# Mutating a nanobody against Striga cysteine proteinase inhibitor 4

The target chain ends in a phenylalanine, and that aromatic ring lay in the middle of the modelled binding site, beside a stretch of β-sheet and the end of a helix. The target was cysteine proteinase inhibitor 4 from Striga (possibly just one domain of it), and the binder was a nanobody. Every structure and outcome here was computed, so treat them as plausible predictions that no experiment has checked.

Target sequence: MTLSSGYFLSMLFSILLTTLVLTEGYNRDMKNLTNPNDPNVLTVAKFAVTKYNMIARQKLNFLTVIKAHKEVLSGMLTVYQLIMTAKNNDSFNPETYYACVRSKARLKNPTLESFF

Starting nanobody: DVQLQESGGGSVQAGGSLTLSCTASGLTYRIEAMGWYRQAPGKERELIATIRSTGGTLYKDSVQGRFIITRDNTGDNTKSTVTLQMNRLKPEDTAVYYCNTNRKYTFERTWGQGTRVTVSS

Modelled complex:
């Protein structure tokens, strides 16, 4: 079986386009990525789950951080974005959550901006 | 790019009801969670309610029992609509209400332009 030049090139173009789109999003994410196991990241993750449980009257148990993003803004303000897993006591399976936490230097005065 | 359009805001007397709607369009992927946030003048934006693709809902304590979030994912999945039914409204519910979405496993988030809710005493 022979592949025509046009079919082969079209397939390669589709793969390249998909790769470029994923790479562009990946590069934006990677710019401020930080180690998911960093103690500060773990502290922020636990804060996010604890604060969320208080706000929403939930009983999520934090498990692990999958990805973490840290951006230091002017005025010593830091924004953390986390992809993490947590488990509700009423569920058999862990689920994946997003959290955004804003804090001052050394994790002072943290606030939960978003949790999904 | 995903785009969000909020609607349903307006003015109502205390004790009244409003229904907010948010449609996410331009989807090339399934949205994991959608949520409603609000921001009153001089205050920080705050989480009101979220609903996950699995149907799980979460509410801020002060709106629990008064607000109901629902999500409609019927059809071709190129659009997703979330609704916030707000009952027994109080003047402290006065704010701009924002819809938000999050794609699973990424840090991309999308916010709407907001819809204003005013509750008169």
């Amino acid at each position: 079986m022979t592949l025509s030049s046009g079919y082969f090139l079209s397939m390669l173009f589709s793969i390249l386009l998909t790769t470029l789109v994923l790479t562009e999003g990946y590069n934006r994410d990677m710019k401020n990525l930080t180690n998911p196991n960093d103690p500060n990241v773990l502290t922020v993750a636990k804060f996010a789950v604890t604060k969320y449980n208080m706000i929403a009257r939930q009983k999520l148990n934090f498990l692990t951080v999958i990805k973490a993003h840290k951006e230091v803004l002017s005025g010593m303000l830091t924004v953390y974005q986390l992809i993490m897993t947590a488990k509700n006591n009423d569920s058999f399976n862990p689920e994946t959550y997003y959290a955004c936490v804003r804090s001052k230097a050394r994790l002072k005065n943290p606030t939960l901006e978003s949790f999904f | 790019d995903v785009q969000l359009q909020e609607s349903g805001g307006g003015s109502v007397q205390a004790g009244g009801s409003l229904t907010l709607s948010c449609t996410a369009s331009g989807l090339t992927y399934r949205i994991e969670a959608m949520g409603w946030y609000r921001q009153a003048p001089g205050k920080e934006r705050e989480l009101i309610a979220t609903i996950r693709s699995t149907g799980g809902t979460l509410y801020k304590d002060s709106v629990q029992g008064r607000f109901i979030i629902t999500r409609d994912n019927t059809g071709d999945n190129t659009k997703s609509t979330v609704t916030l039914q707000m009952n027994r409204l109080k003047p402290e519910d006065t704010a701009v209400y924002y819809c938000n979405t999050n794609r699973k496993y990424t840090f991309e988030r999308t916010w709407g332009q907001g819809t204003r809710v005013t509750v008169s005493s």

Numbering is sequential along each chain, with no antibody scheme. Initially, the nanobody's A33, T50, N100 and N102 surrounded the target's terminal F116, its CDR3 lay across the sheet, and its framework residues K60 and D61 met the helix end. Each mutant was made from the best design so far, the incumbent, and compared with it. Mutations always refer to the nanobody.

## N102I

N102I was expected to weaken the complex. In CDR3, N102 had rested against the target's Y98 and F116, and the mutant could not be placed reliably on the target. Isoleucine might seem a natural partner for aromatic rings, but it branches close to the backbone and cannot hydrogen bond through its side chain, either of which may have mattered.

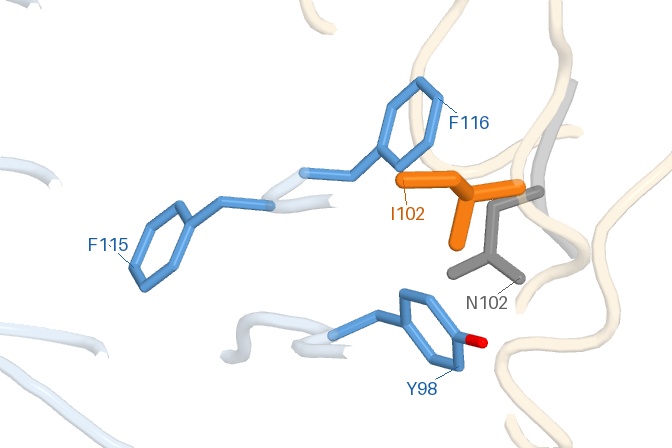
N102I overlaid on the earlier pose near target Y98, F115 and F116, with the old side chain gray, the new one orange and target residues blue. Here and below, any dashes link polar atoms that lie close in one sampled model; the discussion ignores those that don't recur across predictions.

## R109P

Once R109P was introduced, the predicted interaction weakened. This CDR3 arginine had hydrogen bonded to the target's Y98 and S114, and no dependable pose emerged without it. Proline has neither the reach nor the donors for those bonds, and it may also have distorted the loop.

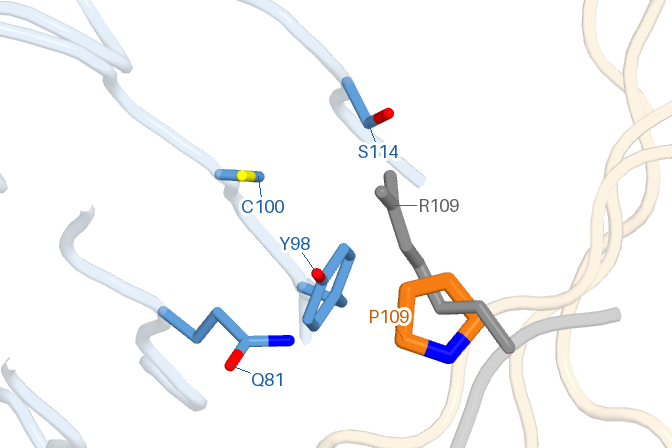
R109P near target Q81, Y98, C100 and S114.

## K104W

The predicted affinity with K104W exceeded the incumbent's. The CDR3 lysine had only grazed the target's T96, whereas tryptophan spread over I83, T96, Y97 and Y98. A broad ring suits this largely hydrophobic and aromatic patch, which probably explains the gain.

Nearby, the nanobody's F107 gained a backbone hydrogen bond to target Q81, although its R52 lost one to the backbone of target F116. K104W was carried forward.

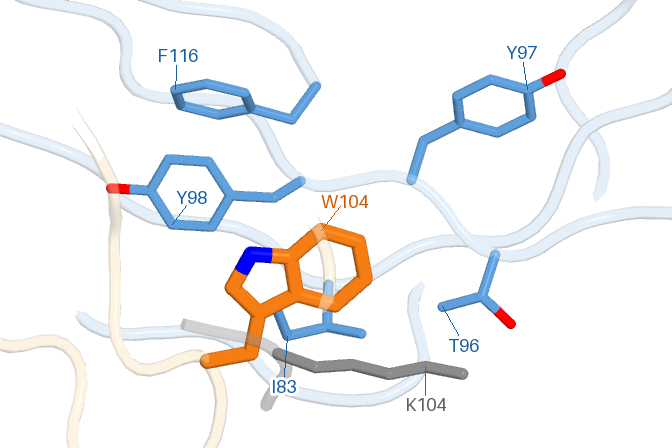
K104W with target I83, T96, Y97, Y98 and F116.

## N102M + Y105G + R109K

Together, these CDR3 changes greatly decreased predicted affinity. N102 had touched target Y98, and Y105 had made a backbone hydrogen bond to target K67. R109 had lain against the target's Q81 and C100 and formed a salt bridge with its E113, despite the like charge of target R102 nearby.

The mutant's placement was too uncertain to interpret. Glycine could have loosened the loop, and lysine keeps arginine's charge with less reach, but no single mutation could be blamed.

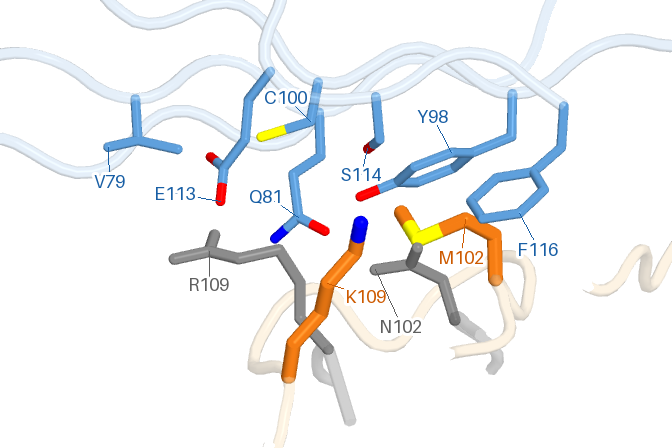
R109K and N102M overlaid on the earlier pose, near target Q81, Y98, E113 and F116.

## A33Y

A33Y was expected to weaken the complex severely. The CDR1 alanine had sat directly against target F116, and tyrosine left no convincing binding arrangement. Most likely, the larger side chain claimed space that the target's ring needed.

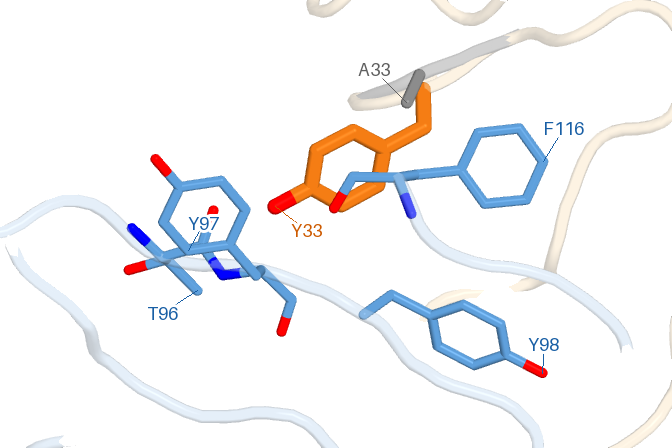
A33Y overlaid on the earlier pose, near target T96, Y97, Y98 and F116.

## R52Y

With R52Y, the modelled interaction became far weaker. In CDR2, R52 had formed a salt bridge with target E95 while lying along Y97 and F116. The mutant had no trustworthy pose, but a stiff, neutral ring is plausibly a poor substitute for a flexible chain with a positive tip.

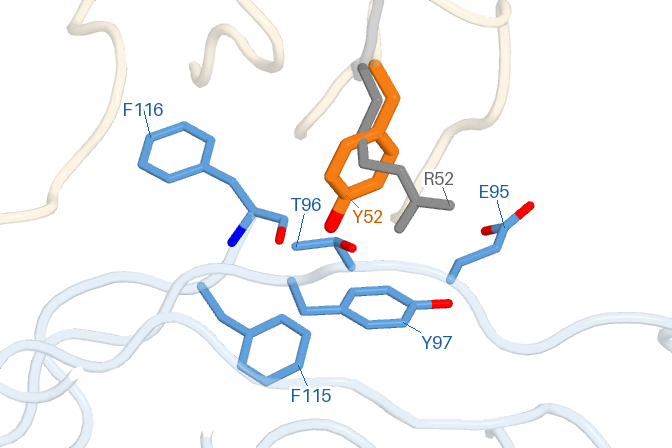
R52Y overlaid on the earlier pose, near target E95, Y97 and F116.

## R52Y + Y105F + R109K

This mutant's predicted affinity trailed the incumbent's by a wide margin, and its position on the target was unresolved. The changes fell on residues that had engaged target E95, K67 and E113, respectively. R52Y had already been very costly alone, so little could be learned about its two conservative companions, except that they did not rescue it.

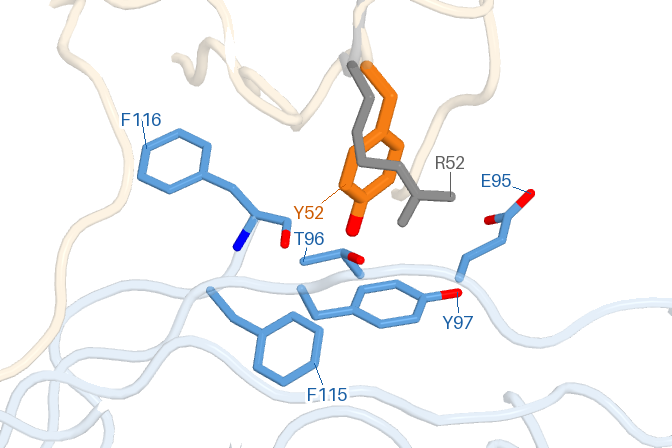
R52Y from this combination, overlaid on the earlier pose near target E95, T96, Y97 and F116.

## A33G + M34T + T50D

These changes sharply decreased predicted affinity. A33 in CDR1 and T50 in CDR2 had both pressed against target F116, while M34 in CDR1 had only brushed it. No reliable pose remained. Losing the alanine's methyl group or placing a negative charge beside the ring could each have hurt, but the mutant did not separate them from M34T.

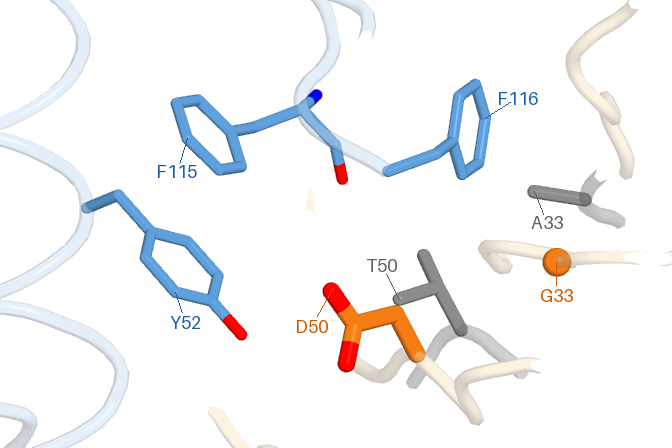
T50D and A33G near target Y52, F115 and F116.

## R103N

R103N was expected to strengthen the complex greatly. Neither residue made a persistent contact with the target from this CDR3 position, so direct contacts did not explain the result.

Elsewhere, the nanobody's R52 regained its hydrogen bond to the backbone of target F116, and its N100 gained one to target S114, while its R109 left target C100. Asparagine may have favored a better loop shape, or removing a positive charge may have helped. R103N joined K104W in the incumbent.

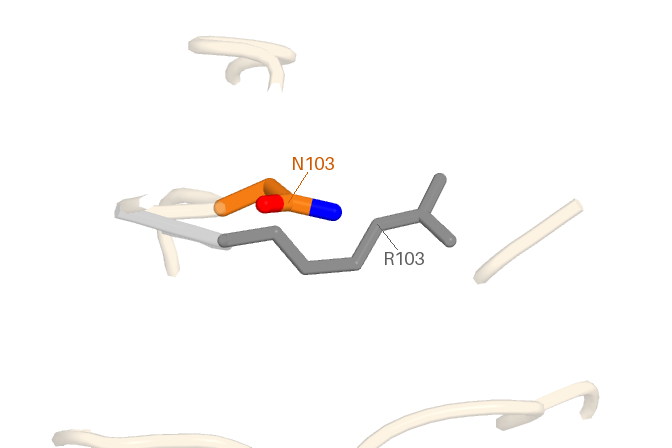
R103N, with no target residue close enough to be drawn.

## R52K + L58G + F107H

Once these mutations were introduced, the predicted interaction weakened drastically. In CDR2, R52 had hydrogen bonded to the backbone of target T96 and F116, and L58 had touched the target's Y52, F115 and F116. In CDR3, F107 had covered target L33, K67, H69, Q81 and I83.

The mutant could not be positioned with confidence. Smaller, more polar histidine might have covered that broad patch poorly, though this mutant alone could not identify the cause.

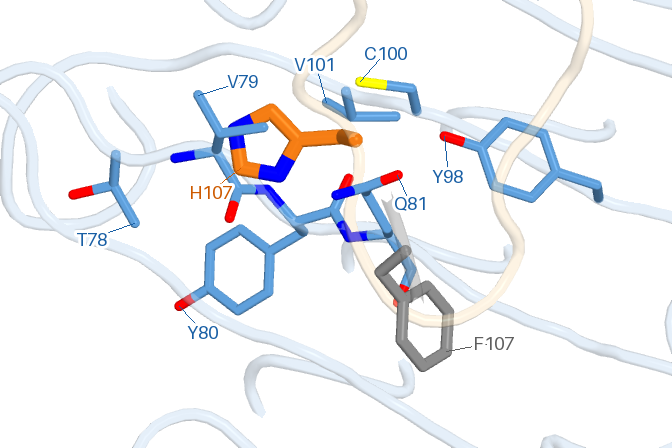
F107H overlaid on the earlier pose, near target V79, Q81, Y98 and C100.

## A33I + F107Y + R109S

Predicted affinity for this combination fell far below the incumbent's, again without a credible pose. Isoleucine added bulk beside target F116, tyrosine added a hydroxyl to the ring lying near target Q81 and I83, and serine removed the charge that had paired with target E113. Crowding at position 33 would fit the A33Y result, but any of the three could have contributed.

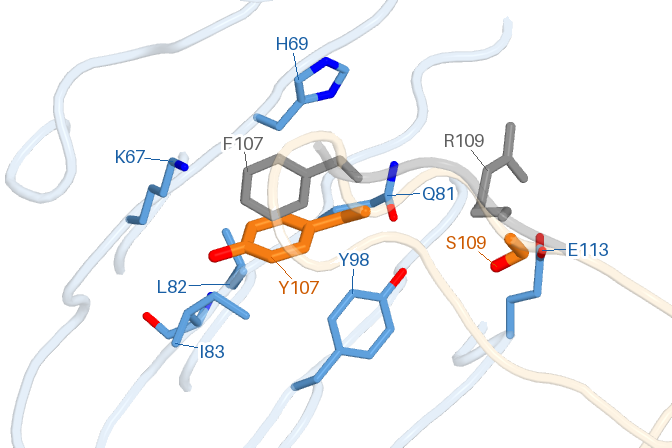
F107Y and R109S overlaid on the earlier pose, near target H69, Q81, I83, Y98 and E113.

## N102D + Y105E + F107W

This CDR3 combination increased predicted affinity. Where N102 had simply touched target Y98, aspartate hydrogen bonded to it and also met F116. W107 kept the backbone bond to target Q81 and most of the phenylalanine's contacts, giving up L33 but adding A68 and Y98. E105 lost the backbone bond to target K67 and hardly reached that residue.

A small hydrogen bond acceptor and a wider ring both seemed well suited to the surface around Y98, although neither was tested alone. All three mutations were carried forward.

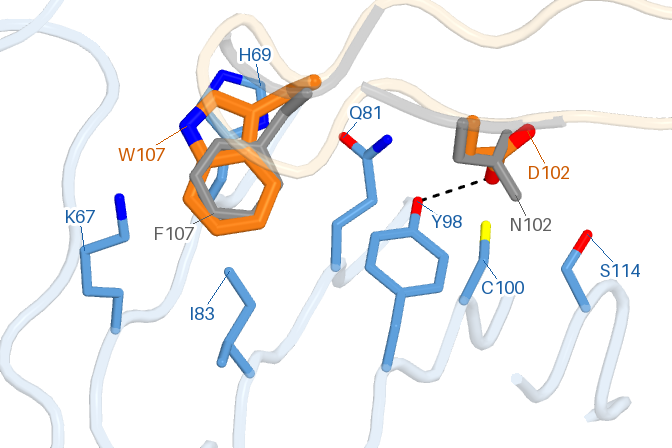
F107W and N102D with target K67, H69, Q81, I83 and Y98.

## R52K

R52K was expected to leave the complex about as strong as before. Lysine kept the hydrogen bond to the backbone of target T96, while losing the bond to F116 and the contact with Y97, which the nanobody's W104 picked up. A long, positive donor able to reach T96 appeared to be enough. With no clear gain, the incumbent kept its arginine.

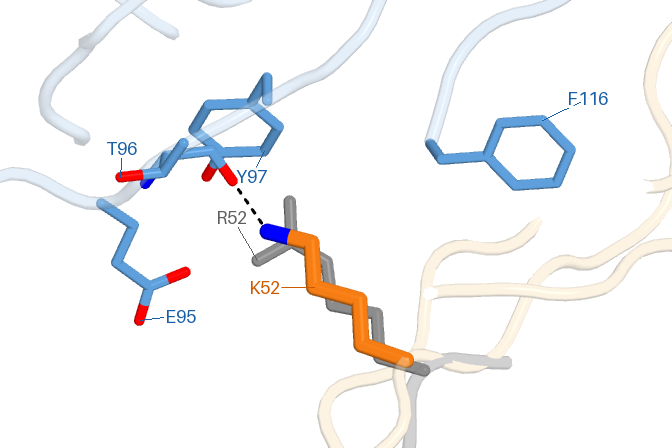
R52K near target E95, T96, Y97 and F116.

## R52P

After R52P, the modelled interaction was much weaker. Proline made no lasting target contact, so both of arginine's bonds to the target backbone disappeared. The nanobody's L58 also came away from target F115 and F116, suggesting a wider disturbance of CDR2. Taken with the tyrosine and lysine results, this pointed to a need for a flexible, positively charged side chain.

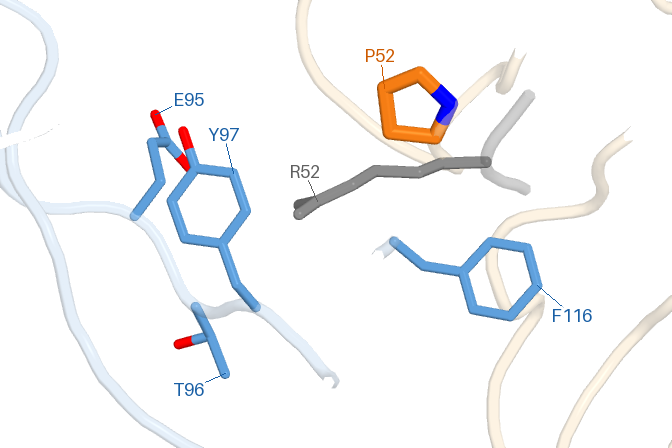
R52P near target E95, T96, Y97 and F116.

## A33G + L58E + T101G

This mutant's predicted affinity lagged far behind the incumbent's. G33 only skimmed target F116, where alanine had made firm contact. The new E58 hydrogen bonded to the target's Q58 and stayed against its Y52, but lost F115 and F116. Position 101 in CDR3 was marginal to the interface before and after.

Thinner packing around the terminal ring, or a looser backbone from the glycines, may have outweighed the new bond.

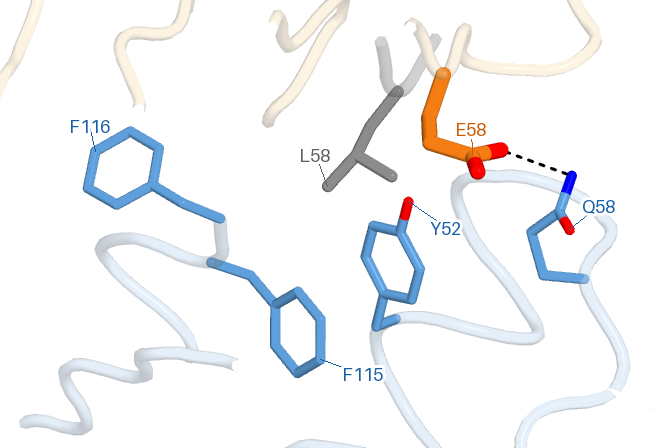
L58E with target Y52, Q58, F115 and F116.

## G35P

G35P greatly decreased predicted affinity. The CDR1 glycine had scarcely met target F116, and proline made real contact with it. However, the nanobody's Y37 shifted its hydrogen bond from the backbone of target F115 to that of E113, its R52 lost the bond to F116, and its L47 left target I55. Filling this space seemed to displace the target's tail, though proline may also have strained the nanobody's backbone.

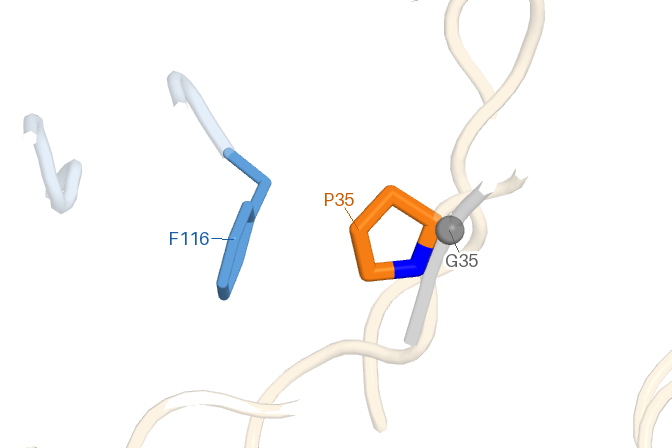
G35P beside target F116.

## G35A + R52K + R109I

This combination was expected to weaken the complex substantially. A35 pressed against target F116, and the nanobody's Y37 and L47 shifted just as they had with G35P. K52 kept the bond to target T96, while I109 lost the salt bridge to target E113 and made only glancing contacts.

Since R52K alone had been roughly neutral, suspicion fell on crowding at position 35, the lost charge at 109, or both.

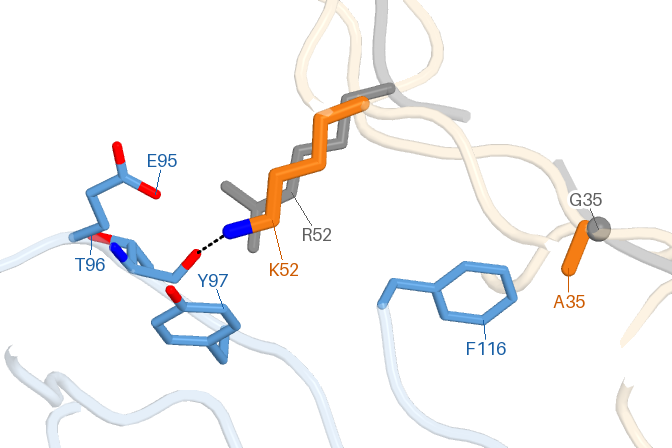
R52K and G35A near target E95, T96, Y97 and F116.

## L58G

With L58G, the predicted interaction persisted essentially unaltered, and the incumbent stayed. Leucine had touched the target's Y52, F115 and F116, while glycine merely grazed Y52, so those contacts apparently contributed little.

In hindsight, this made F107H the likeliest culprit in R52K + L58G + F107H, although that mutant had a different CDR3 background. It also suggested that losing leucine's contacts did not by itself explain the L58E combination.

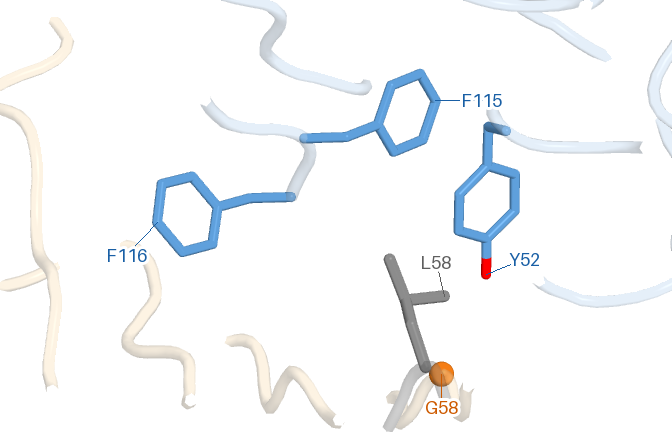
L58G near target Y52, F115 and F116.

## What the predictions favor on this target

The best design carried N102D + R103N + K104W + Y105E + F107W, all in CDR3. It was predicted to bind far better than the start, with a confidently modelled interface.

Final nanobody: DVQLQESGGGSVQAGGSLTLSCTASGLTYRIEAMGWYRQAPGKERELIATIRSTGGTLYKDSVQGRFIITRDNTGDNTKSTVTLQMNRLKPEDTAVYYCNTDNWETWERTWGQGTRVTVSS

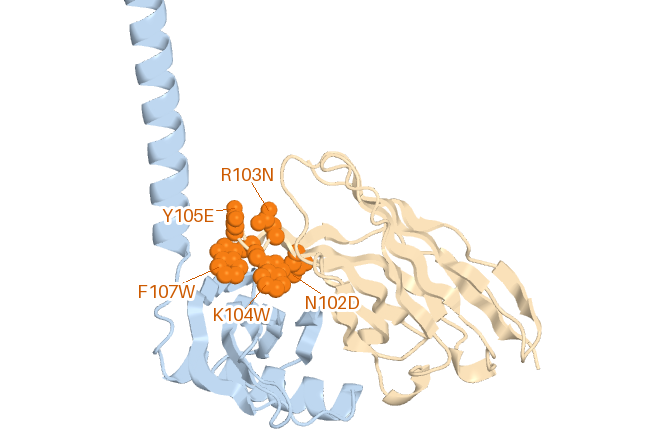
The whole final complex, with the target pale blue, the nanobody pale orange and side chains that differ from the start as orange spheres.

The predictions favored leaving room for target F116, with nanobody A33, G35 and T50 around it. Bulk at 33 and proline at 35 were poorly tolerated. Position 52 wanted arginine or lysine to reach the backbone of target T96, while leucine at 58 was dispensable.

On the sheet, the favored design laid tryptophans at 104 and 107 over target I83 and Y98. It had a small polar residue at 102, where isoleucine had hurt, and kept R109 paired with target E113, where proline had hurt. Asparagine was preferred to arginine at 103, even without touching the target.

The framework completed the site, with nanobody Y37 bonded to the backbone of target F115, L47 and K60 against target I55, and D61 paired with target R57. Those positions were never mutated, so their importance remained untested. Overall, the models favored broad aromatic coverage of the sheet and an uncrowded pocket for the target's terminal ring.